The target is a RES domain-containing protein from Moraxella.

Target sequence: MKGIHATIAYHAKNINKNGFIVPQENSGKAGRGLYFWNYESNRKNALELSKQWWDFALNKANLYDKNQDCSLVQYDCEIHIPEQELLDFVGDIALYEAFLDAYPIGLYDEATYGAKLDDFINVLERISDQQFSVCRMNLSVPNLRKVPFANAFPAFIIKKPIDIFIKECLNS

Starting minibinder: MRRRFYFEDFESDEEFLEYLERLLREIRNSTSPEDRAELLRAFIKAAIEFERDFYPTFSEPNRKRAISIFREMFPELFNR

In silico complex, binder last:
Amino acid sequence: MKGIHATIAYHAKNINKNGFIVPQENSGKAGRGLYFWNYESNRKNALELSKQWWDFALNKANLYDKNQDCSLVQYDCEIHIPEQELLDFVGDIALYEAFLDAYPIGLYDEATYGAKLDDFINVLERISDQQFSVCRMNLSVPNLRKVPFANAFPAFIIKKPIDIFIKECLNS
Amino acid sequence: MRRRFYFEDFESDEEFLEYLERLLREIRNSTSPEDRAELLRAFIKAAIEFERDFYPTFSEPNRKRAISIFREMFPELFNR
Repeated sequence: MKGIHATIAYHAKNINKNGFIVPQENSGKAGRGLYFWNYESNRKNALELSKQWWDFALNKANLYDKNQDCSLVQYDCEIHIPEQELLDFVGDIALYEAFLDAYPIGLYDEATYGAKLDDFINVLERISDQQFSVCRMNLSVPNLRKVPFANAFPAFIIKKPIDIFIKECLNS
Repeated sequence: MRRRFYFEDFESDEEFLEYLERLLREIRNSTSPEDRAELLRAFIKAAIEFERDFYPTFSEPNRKRAISIFREMFPELFNR
């Protein structure tokens, strides 16, 4: 799987030295993990999505310390995992619908769905004797409207330590 | 209208295990994407209810048996 991760130059120093570290706490809308915009052939679109997310994170959500070097850094990465370790809500719509049936829209606070997804993954791991190292989900960039019939784009979230191959680091 | 789940209505561990065994047979006999979608929903709901088995109704032998049945279902639903 190929994907783009955007961060600030301050955080990129550690990534360049030590590699990626998988967060153990809630890190975004799909719970804990490392977030990448997934692409197959259209790297340009994934780069644009990651730039728009960084701009939102910096200027609207104030997620970065502005006393740090907040310059955009983008990592073009590739991961290789066994098919059984992928939980794919994009490619398996029946799985996505089953998740929403278990956690119906309108019954829960939107902010709790990341934790609910992580709890759902834990249940599946316990009953299957399988590890899900990566979850694939459609995510949105707030205030981004590129295509009138598409408000969310494929992302993958690395939930567990795996090998992440950095193909290219841009603007570092 | 009141929504009903099989797992909420079960009165014993043995009733839940009988349901799981029946669900496993339906999964093994499924031949269509529509059947898979319905069975996957049933599987997920059963798994969440089992996880909430903080209820004192499950004995350790029955809990282990339930997990064994779930592990037989999983590859049939997720292995394409």

All structures and binding effects here are computed predictions that experiments would have to confirm.

## Round 1: positions 44 and 71

Change: I44M+R71A. In the binder's second helix, Ile44 packs against the target's Ala98, Phe120 and Leu124. In its third, Arg71 hydrogen-bonds to the backbone of target Arg126 and lies against Ser128 and Asp129. Effect on the predicted hold: far looser than the starting design's, with no reliable placement on the target. Methionine is more flexible than isoleucine, and alanine has no side chain hydrogen bond to offer, so either could be responsible.

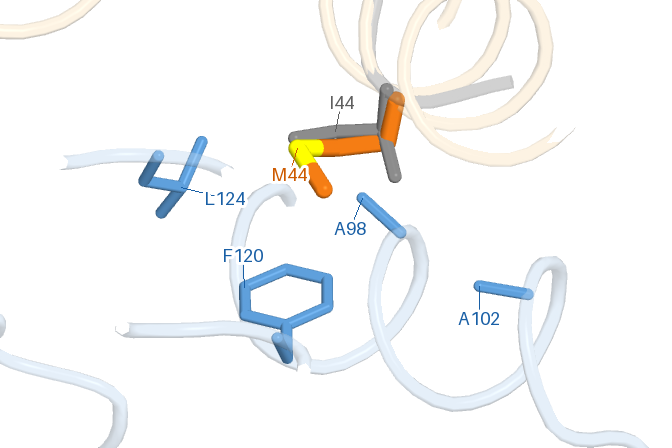
I44M near target Ala98, Phe120 and Leu124, with the old side chain gray, the new one orange and target residues blue. These views use one predicted model apiece and draw its polar contacts as dashes; the text follows the consensus of the predictions, so the two can differ.

## Round 2: four phenylalanines

F43M+F50I+F70L+F74Y alters the binder's Phe43 and Phe70, both against target Ile127; Phe74, against Ser128, Gln130 and Phe132; and Phe50, which has no lasting contact. The predicted outcome, compared with the running best, is a large loss, and the binding arrangement becomes uncertain. Removing both rings from Ile127 may strip away important nonpolar packing.

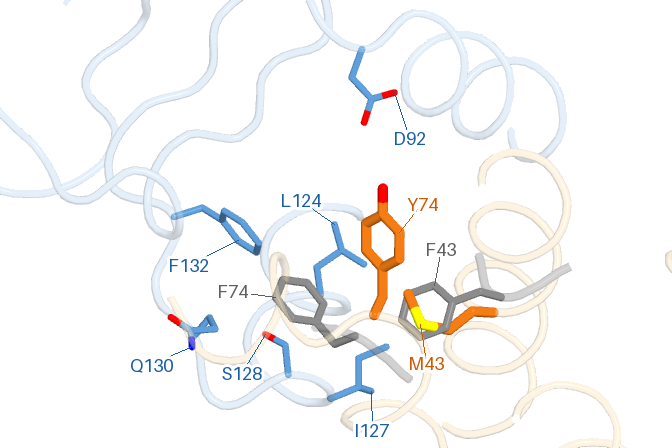
F74Y and F43M, overlaid on the earlier pose, near target Ile127, Ser128, Gln130 and Phe132.

## Round 3: two alanines

A37W+A47Y enlarges two residues in the binder's second helix: Ala37, which grazes target Ala94, and Ala47, which grazes Val123 and Ile127. It is likely a major setback, yielding no dependable complex. Where even a methyl group reaches the target, an aromatic ring may have no room.

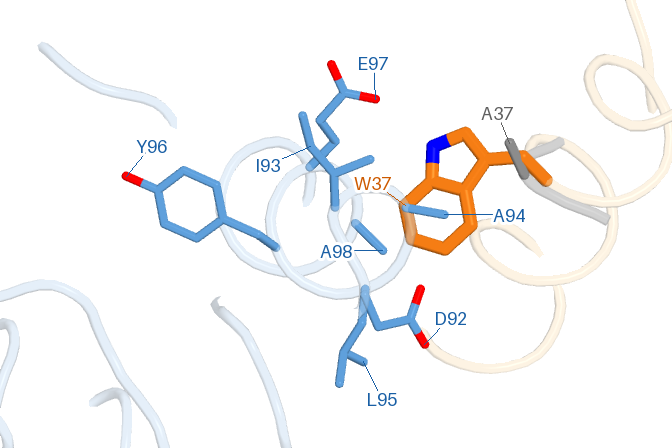
A37W, overlaid on the earlier pose, beside target residues Asp92 through Ala98.

## Round 4: two isoleucines

Change: I48A+I67V. The binder's Ile48 lightly touches target Ala102, Tyr103 and Val123, and Ile67 brushes Ile127. Effect on the predicted hold: much looser, without a well-defined position on the target. Such faint contacts do not explain so large a loss, though the missing bulk might have supported neighboring side chains.

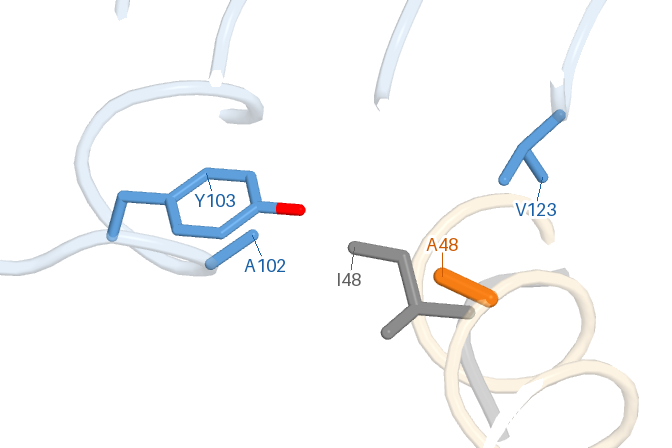
I48A, overlaid on the earlier pose, near target Ala102, Tyr103 and Val123.

## Round 5: positions 40 and 41

L40V+R41I changes neighbors in the binder's second helix. Leu40 rests on target Ala94 and Leu95, while Arg41 lies along Ala98 and Asp101, forming a salt bridge with the latter. Against the running best, the computed outcome is a heavy loss, with no trustworthy complex. Shortening the leucine and removing the charge together may be more than this design can absorb.

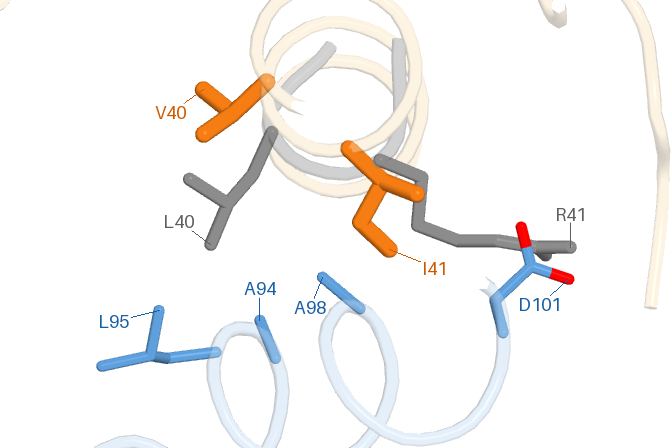
R41I and L40V, overlaid on the earlier pose, near target Ala94, Leu95, Ala98 and Asp101.

## Round 6: positions 45 and 47

K45R+A47G replaces the binder's Lys45, which has no stable target contact, and Ala47, which grazes target Val123 and Ile127. It is predicted to be an improvement and becomes the running best.

Arg45 just reaches target Asp101, and Gly47 keeps alanine's light contacts. The binder's Arg71 trades its hydrogen bond to the Arg126 backbone for a salt bridge with Asp129. Glycine may let the helix sit closer, and arginine suits an acidic neighbor, but their contributions cannot be separated.

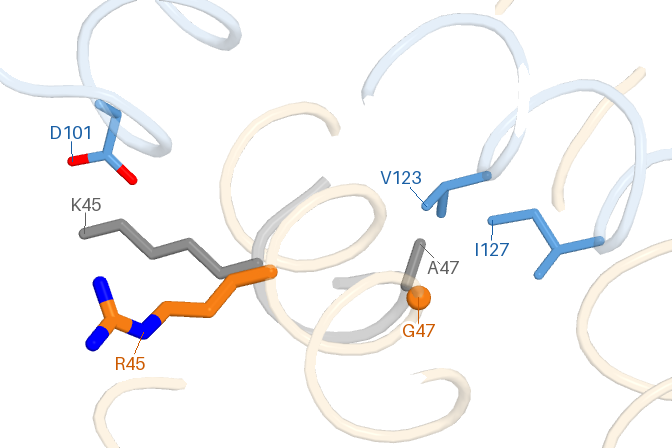
A47G and K45R near target Asp101, Val123 and Ile127.

## Round 7: positions 40, 41, 45 and 74

Change: L40A+R41H+R45L+F74I. The binder's Leu40 covers target Ala94 and Leu95, Arg41 pairs with Asp101, Arg45 grazes that aspartate, and Phe74 meets Ser128, Gln130 and Phe132. Effect on the modelled hold: far looser, with the binder's placement unresolved. Two nonpolar contacts shrink just as Asp101 loses both arginines, a plausible combined cause.

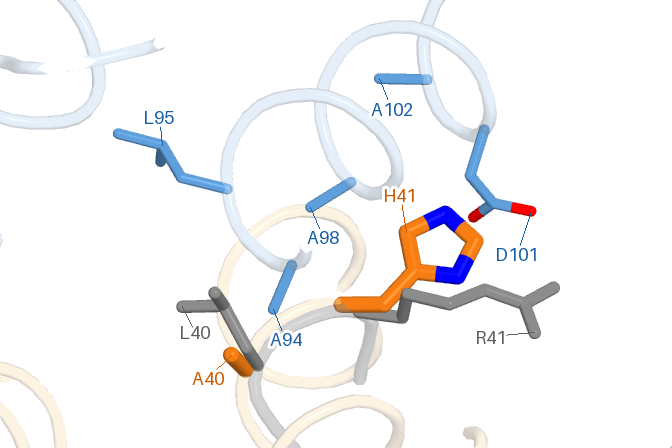
R41H and L40A, overlaid on the earlier pose, near target Ala94, Leu95, Ala98 and Asp101.

## Round 8: positions 36, 43, 67 and 71

R36T+F43Y+I67R+R71Q affects two salt bridges, from binder Arg36 to target Asp92 and from Arg71 to Asp129. Phe43 packs on target Ile127, which Ile67 only brushes. The predicted outcome relative to the running best is a loss.

Thr36 makes no lasting contact, and Gln71 stays against Ser128 and Asp129 without a charge. Tyr43 keeps Ile127, while Arg67 grazes it and Arg126. The binder's Arg41 gains a bridge to Glu97, but Leu40 and Phe78 both leave Leu95. The lost ion pairs and packing probably outweigh that gain.

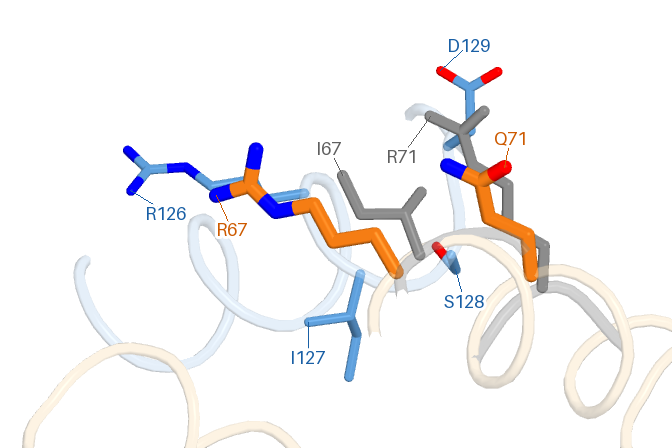
R71Q and I67R beside target Arg126, Ile127, Ser128 and Asp129.

## Round 9: positions 55 and 78

Y55P+F78Y replaces the binder's Tyr55, a second-helix residue without steady target contact, and Phe78, which packs from the third helix onto target Leu95. It is likely a severe setback, and no convincing complex emerges. Proline may disrupt the helix, or the added hydroxyl may sit poorly against leucine.

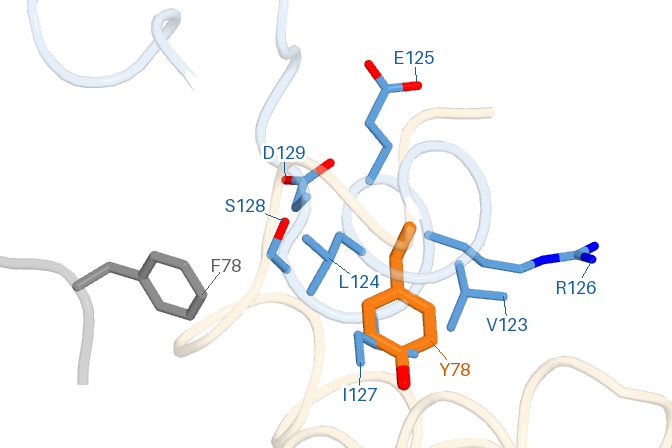
F78Y, overlaid on the earlier pose, with target residues Val123 through Asp129.

## Round 10: positions 9, 51, 54 and 67

Change: D9R+E51V+F54L+I67E. The binder's Glu51 lies against target Val123 and forms a salt bridge with Arg126, while Ile67 brushes Ile127. Asp9, in a loop, and Phe54 have no persistent target contact. Effect on the predicted hold: tighter, making this the running best.

Val51 packs on Val123 and Arg126, Glu67 still grazes Ile127, and Arg9 and Leu54 stay off the target. The gain comes despite losing both the bridge at 51 and the one from binder Arg71 to Asp129. Valine may suit nonpolar Val123 better than a carboxylate does, though no edit is tested alone.

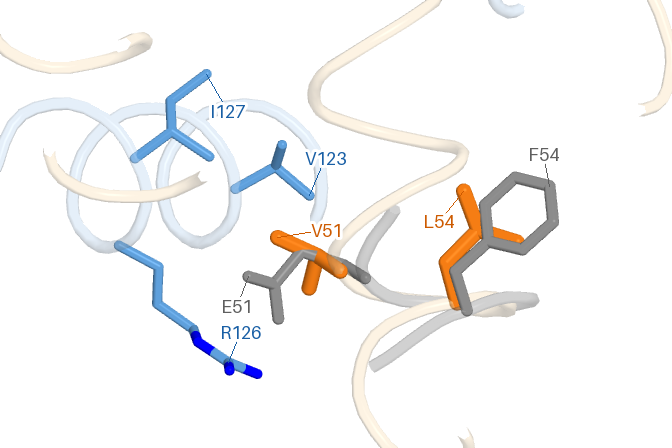
E51V and F54L near target Val123, Arg126 and Ile127.

## Round 11: positions 52, 67, 71 and 78

In the binder, Arg52 now hydrogen-bonds to target Tyr103, Glu67 grazes Ile127, Arg71 lies against Ser128 and Asp129, and Phe78 covers Leu95. The computed outcome for R52A+E67I+R71D+F78A, against the running best, is a large loss, with no settled binding arrangement. Asp71 would bring a like charge toward Asp129, and Ala78 would leave Leu95 less covered; either could contribute.

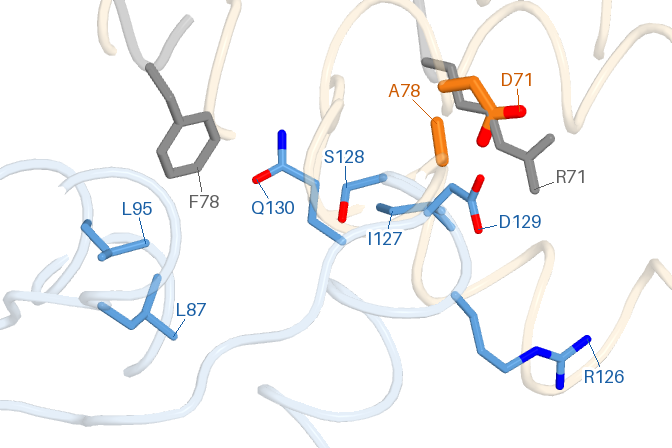
R71D and F78A, overlaid on the earlier pose, near target Leu95, Ser128 and Asp129.

## Round 12: along the second helix

R41K+R45Y+I48E+Y55K changes the binder's Arg41 and Arg45, both now bridged to target Asp101, along with Ile48, packed on Val123, and Tyr55, which grazes Arg126. It is likely a major setback, leaving the binder without a reliable placement. Glu48 would press a charge against a nonpolar residue, Lys55 could repel Arg126, and Tyr45 cannot form a salt bridge.

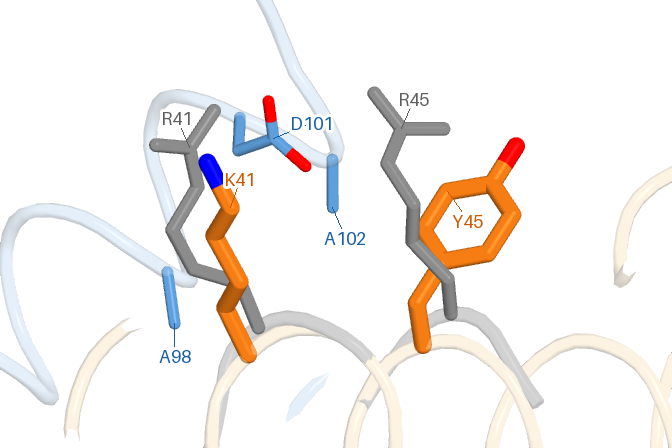
R41K and R45Y, overlaid on the earlier pose, near target Ala98, Asp101 and Ala102.

## Round 13: positions 36, 48, 52 and 74

Change: R36G+I48M+R52E+F74Y. The binder's Arg36 pairs with target Asp92, Ile48 packs on Val123, Arg52 hydrogen-bonds to Tyr103, and Phe74 meets Ser128, Gln130 and Phe132. Effect on the predicted hold: looser.

Met48 spreads across Ala102, Tyr103, Phe120 and Val123, but Gly36 loses Asp92, Glu52 only skims Tyr103 and Val123, and Tyr74 loses Phe132. The binder's Arg71 leaves Ser128, and Leu40 and Phe78 leave Leu95. That last loss also accompanied Arg36's removal in round 8, suggesting its bridge helps seat this end of the interface.

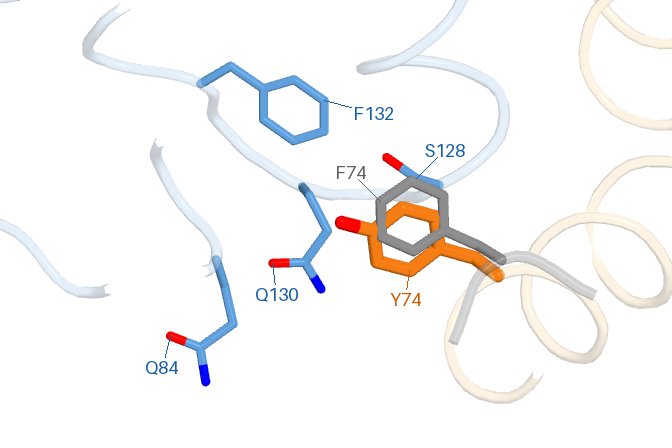
F74Y near target Gln84, Ser128, Gln130 and Phe132.

## Round 14: positions 55 and 76

Y55E+E76A replaces the binder's Tyr55, which lightly touches target Arg126, and Glu76, a third-helix residue with no regular target contact. Compared with the running best, the predicted outcome is a gain, and both edits are carried forward.

Glu55 forms a salt bridge with Arg126, Ala76 stays off the target, and binder Arg71 loses contact with Ser128. The new ion pair is the likeliest cause: Arg126 regains an acidic partner, one helical turn from the old one, while valine stays on Val123.

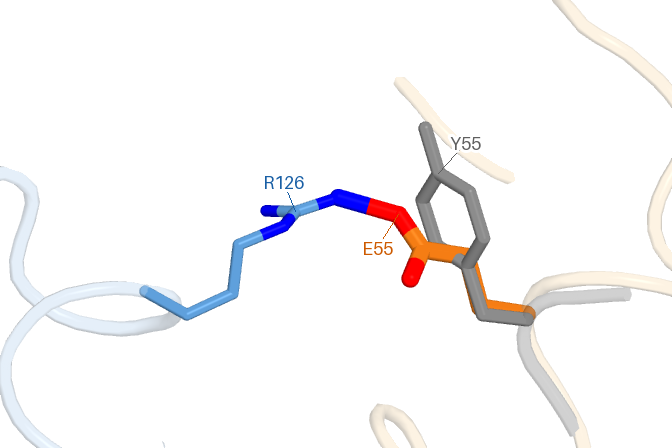
Y55E beside target Arg126.

## Round 15: positions 41 and 53

R41I+D53E changes the binder's Arg41, now packed on target Ala98 and Asp101 without a salt bridge, and Asp53, which makes no steady contact. It is likely a wash, so the running best stands. Ile41 keeps both contacts and Glu53 adds none. In this design, position 41 apparently contributes mainly packing, which isoleucine can also supply.

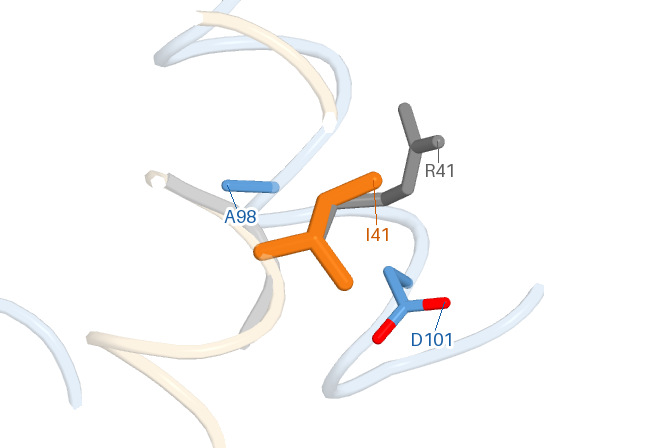
R41I near target Ala98 and Asp101.

## Round 16: positions 40 and 52

Change: L40V+R52E. The binder's Leu40 rests on target Ala94 and Leu95, and Arg52 now forms a salt bridge with Asp119. Effect on the predicted hold: neither tighter nor looser, and the edits are not kept.

Val40 retains only Ala94, Glu52 skims Tyr103 and Val123, and binder Ile44 takes over Ala98 from Arg41. Both edits of round 5 have now been tolerated separately, so that loss may reflect their combination or the earlier design's weaker support.

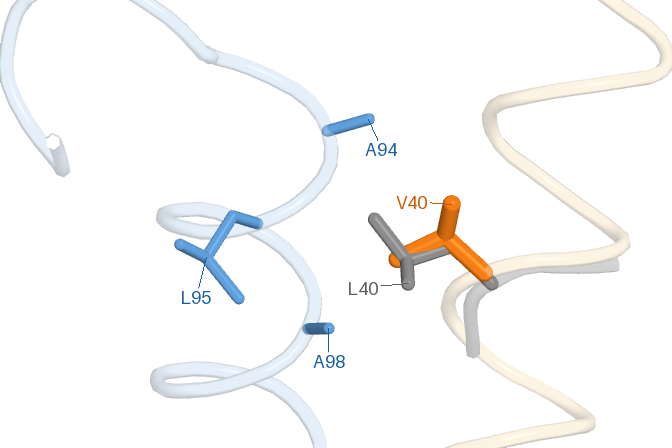
L40V near target Ala94, Leu95 and Ala98.

## Round 17: positions 52 and 67

R52E+E67L replaces the binder's Arg52, bridged to target Asp119, and Glu67, which grazes Arg126 and Ile127. The computed outcome against the running best is a wash, and neither edit is retained.

Glu52 sits close to the like-charged Asp119, while Leu67 keeps the same light contacts. The binder's Arg36 loses its Asp92 bridge, and Leu40 shifts from Leu95 to Ala98. Arg71 regains Ser128 and its hydrogen bond to the Arg126 backbone, which may offset the losses.

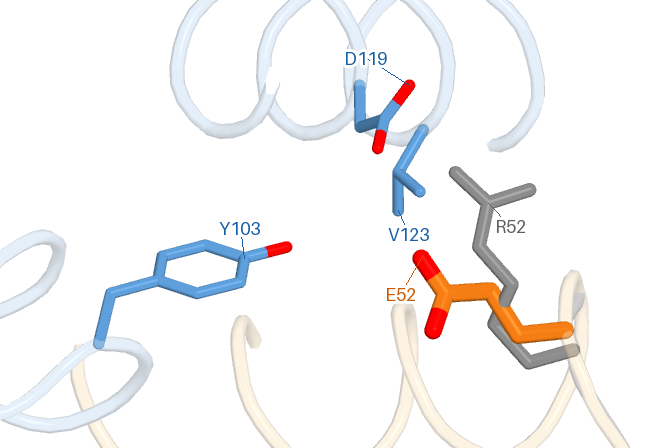
R52E near target Tyr103, Asp119 and Val123.

## Round 18: positions 51 and 70

V51A+F70E alters the binder's Val51, packed on target Val123, and Phe70, packed on Ile127. It is likely a severe setback, with no credible complex predicted. Alanine would cover less of Val123, and glutamate would put a charge against Ile127, both plausibly costly on a nonpolar surface.

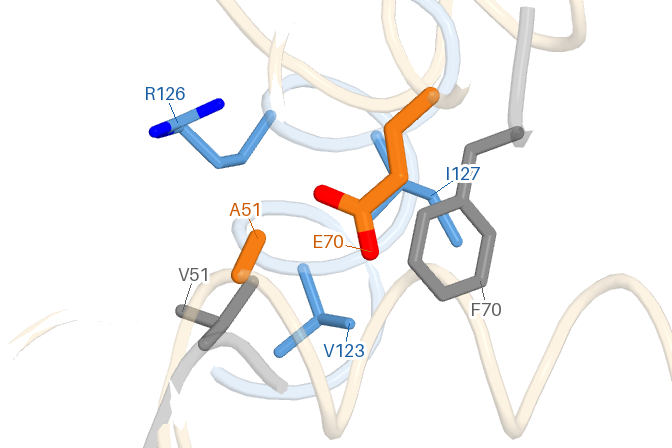
V51A and F70E, overlaid on the earlier pose, near target Val123, Arg126 and Ile127.

## What the target favors

The best design overall comes from round 14 and carries D9R+K45R+A47G+E51V+F54L+Y55E+I67E+E76A. It is predicted to bind far better than the start, with a confidently modelled interface.

Final sequence: MRRRFYFERFESDEEFLEYLERLLREIRNSTSPEDRAELLRAFIRAGIEFVRDLEPTFSEPNRKRAESIFREMFPALFNR

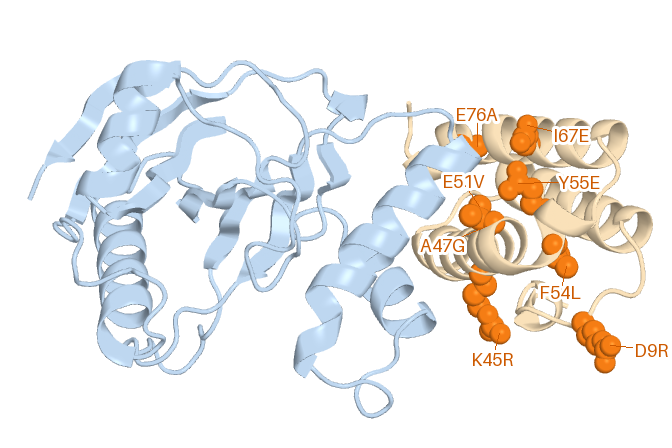
The final complex, with the target pale blue, the binder pale orange and side chains that differ from the start as orange spheres.

The predictions favor a nonpolar center, presented by the binder's second and third helices to two target helices. The binder's Leu40 and Phe78 cover Leu95, Ile44 meets Phe120 and Leu124, Ile48 and Val51 share Val123, and Phe43 and Phe70 pack on Ile127. Phe74 extends this surface to Phe132, and a small residue at 47 appears to suit the close approach.

Around that center, the predictions favor complementary charges: binder Arg36 with target Asp92, and Glu55 with Arg126. Arg71 lies against Asp129, and Arg80 hydrogen-bonds to the backbone of Gln84 and Leu86. Arg52 pairs with Asp119 but seems dispensable, position 41 accepts isoleucine in this design, and 67 tolerates glutamate or leucine.

Because every round combines edits, the cautions are inferences. The predictions argue against bulky rings at 37 and 47, charges at 48 and 70, proline in the second helix, removing Arg36 or Arg71, and trimming several nonpolar contacts at once.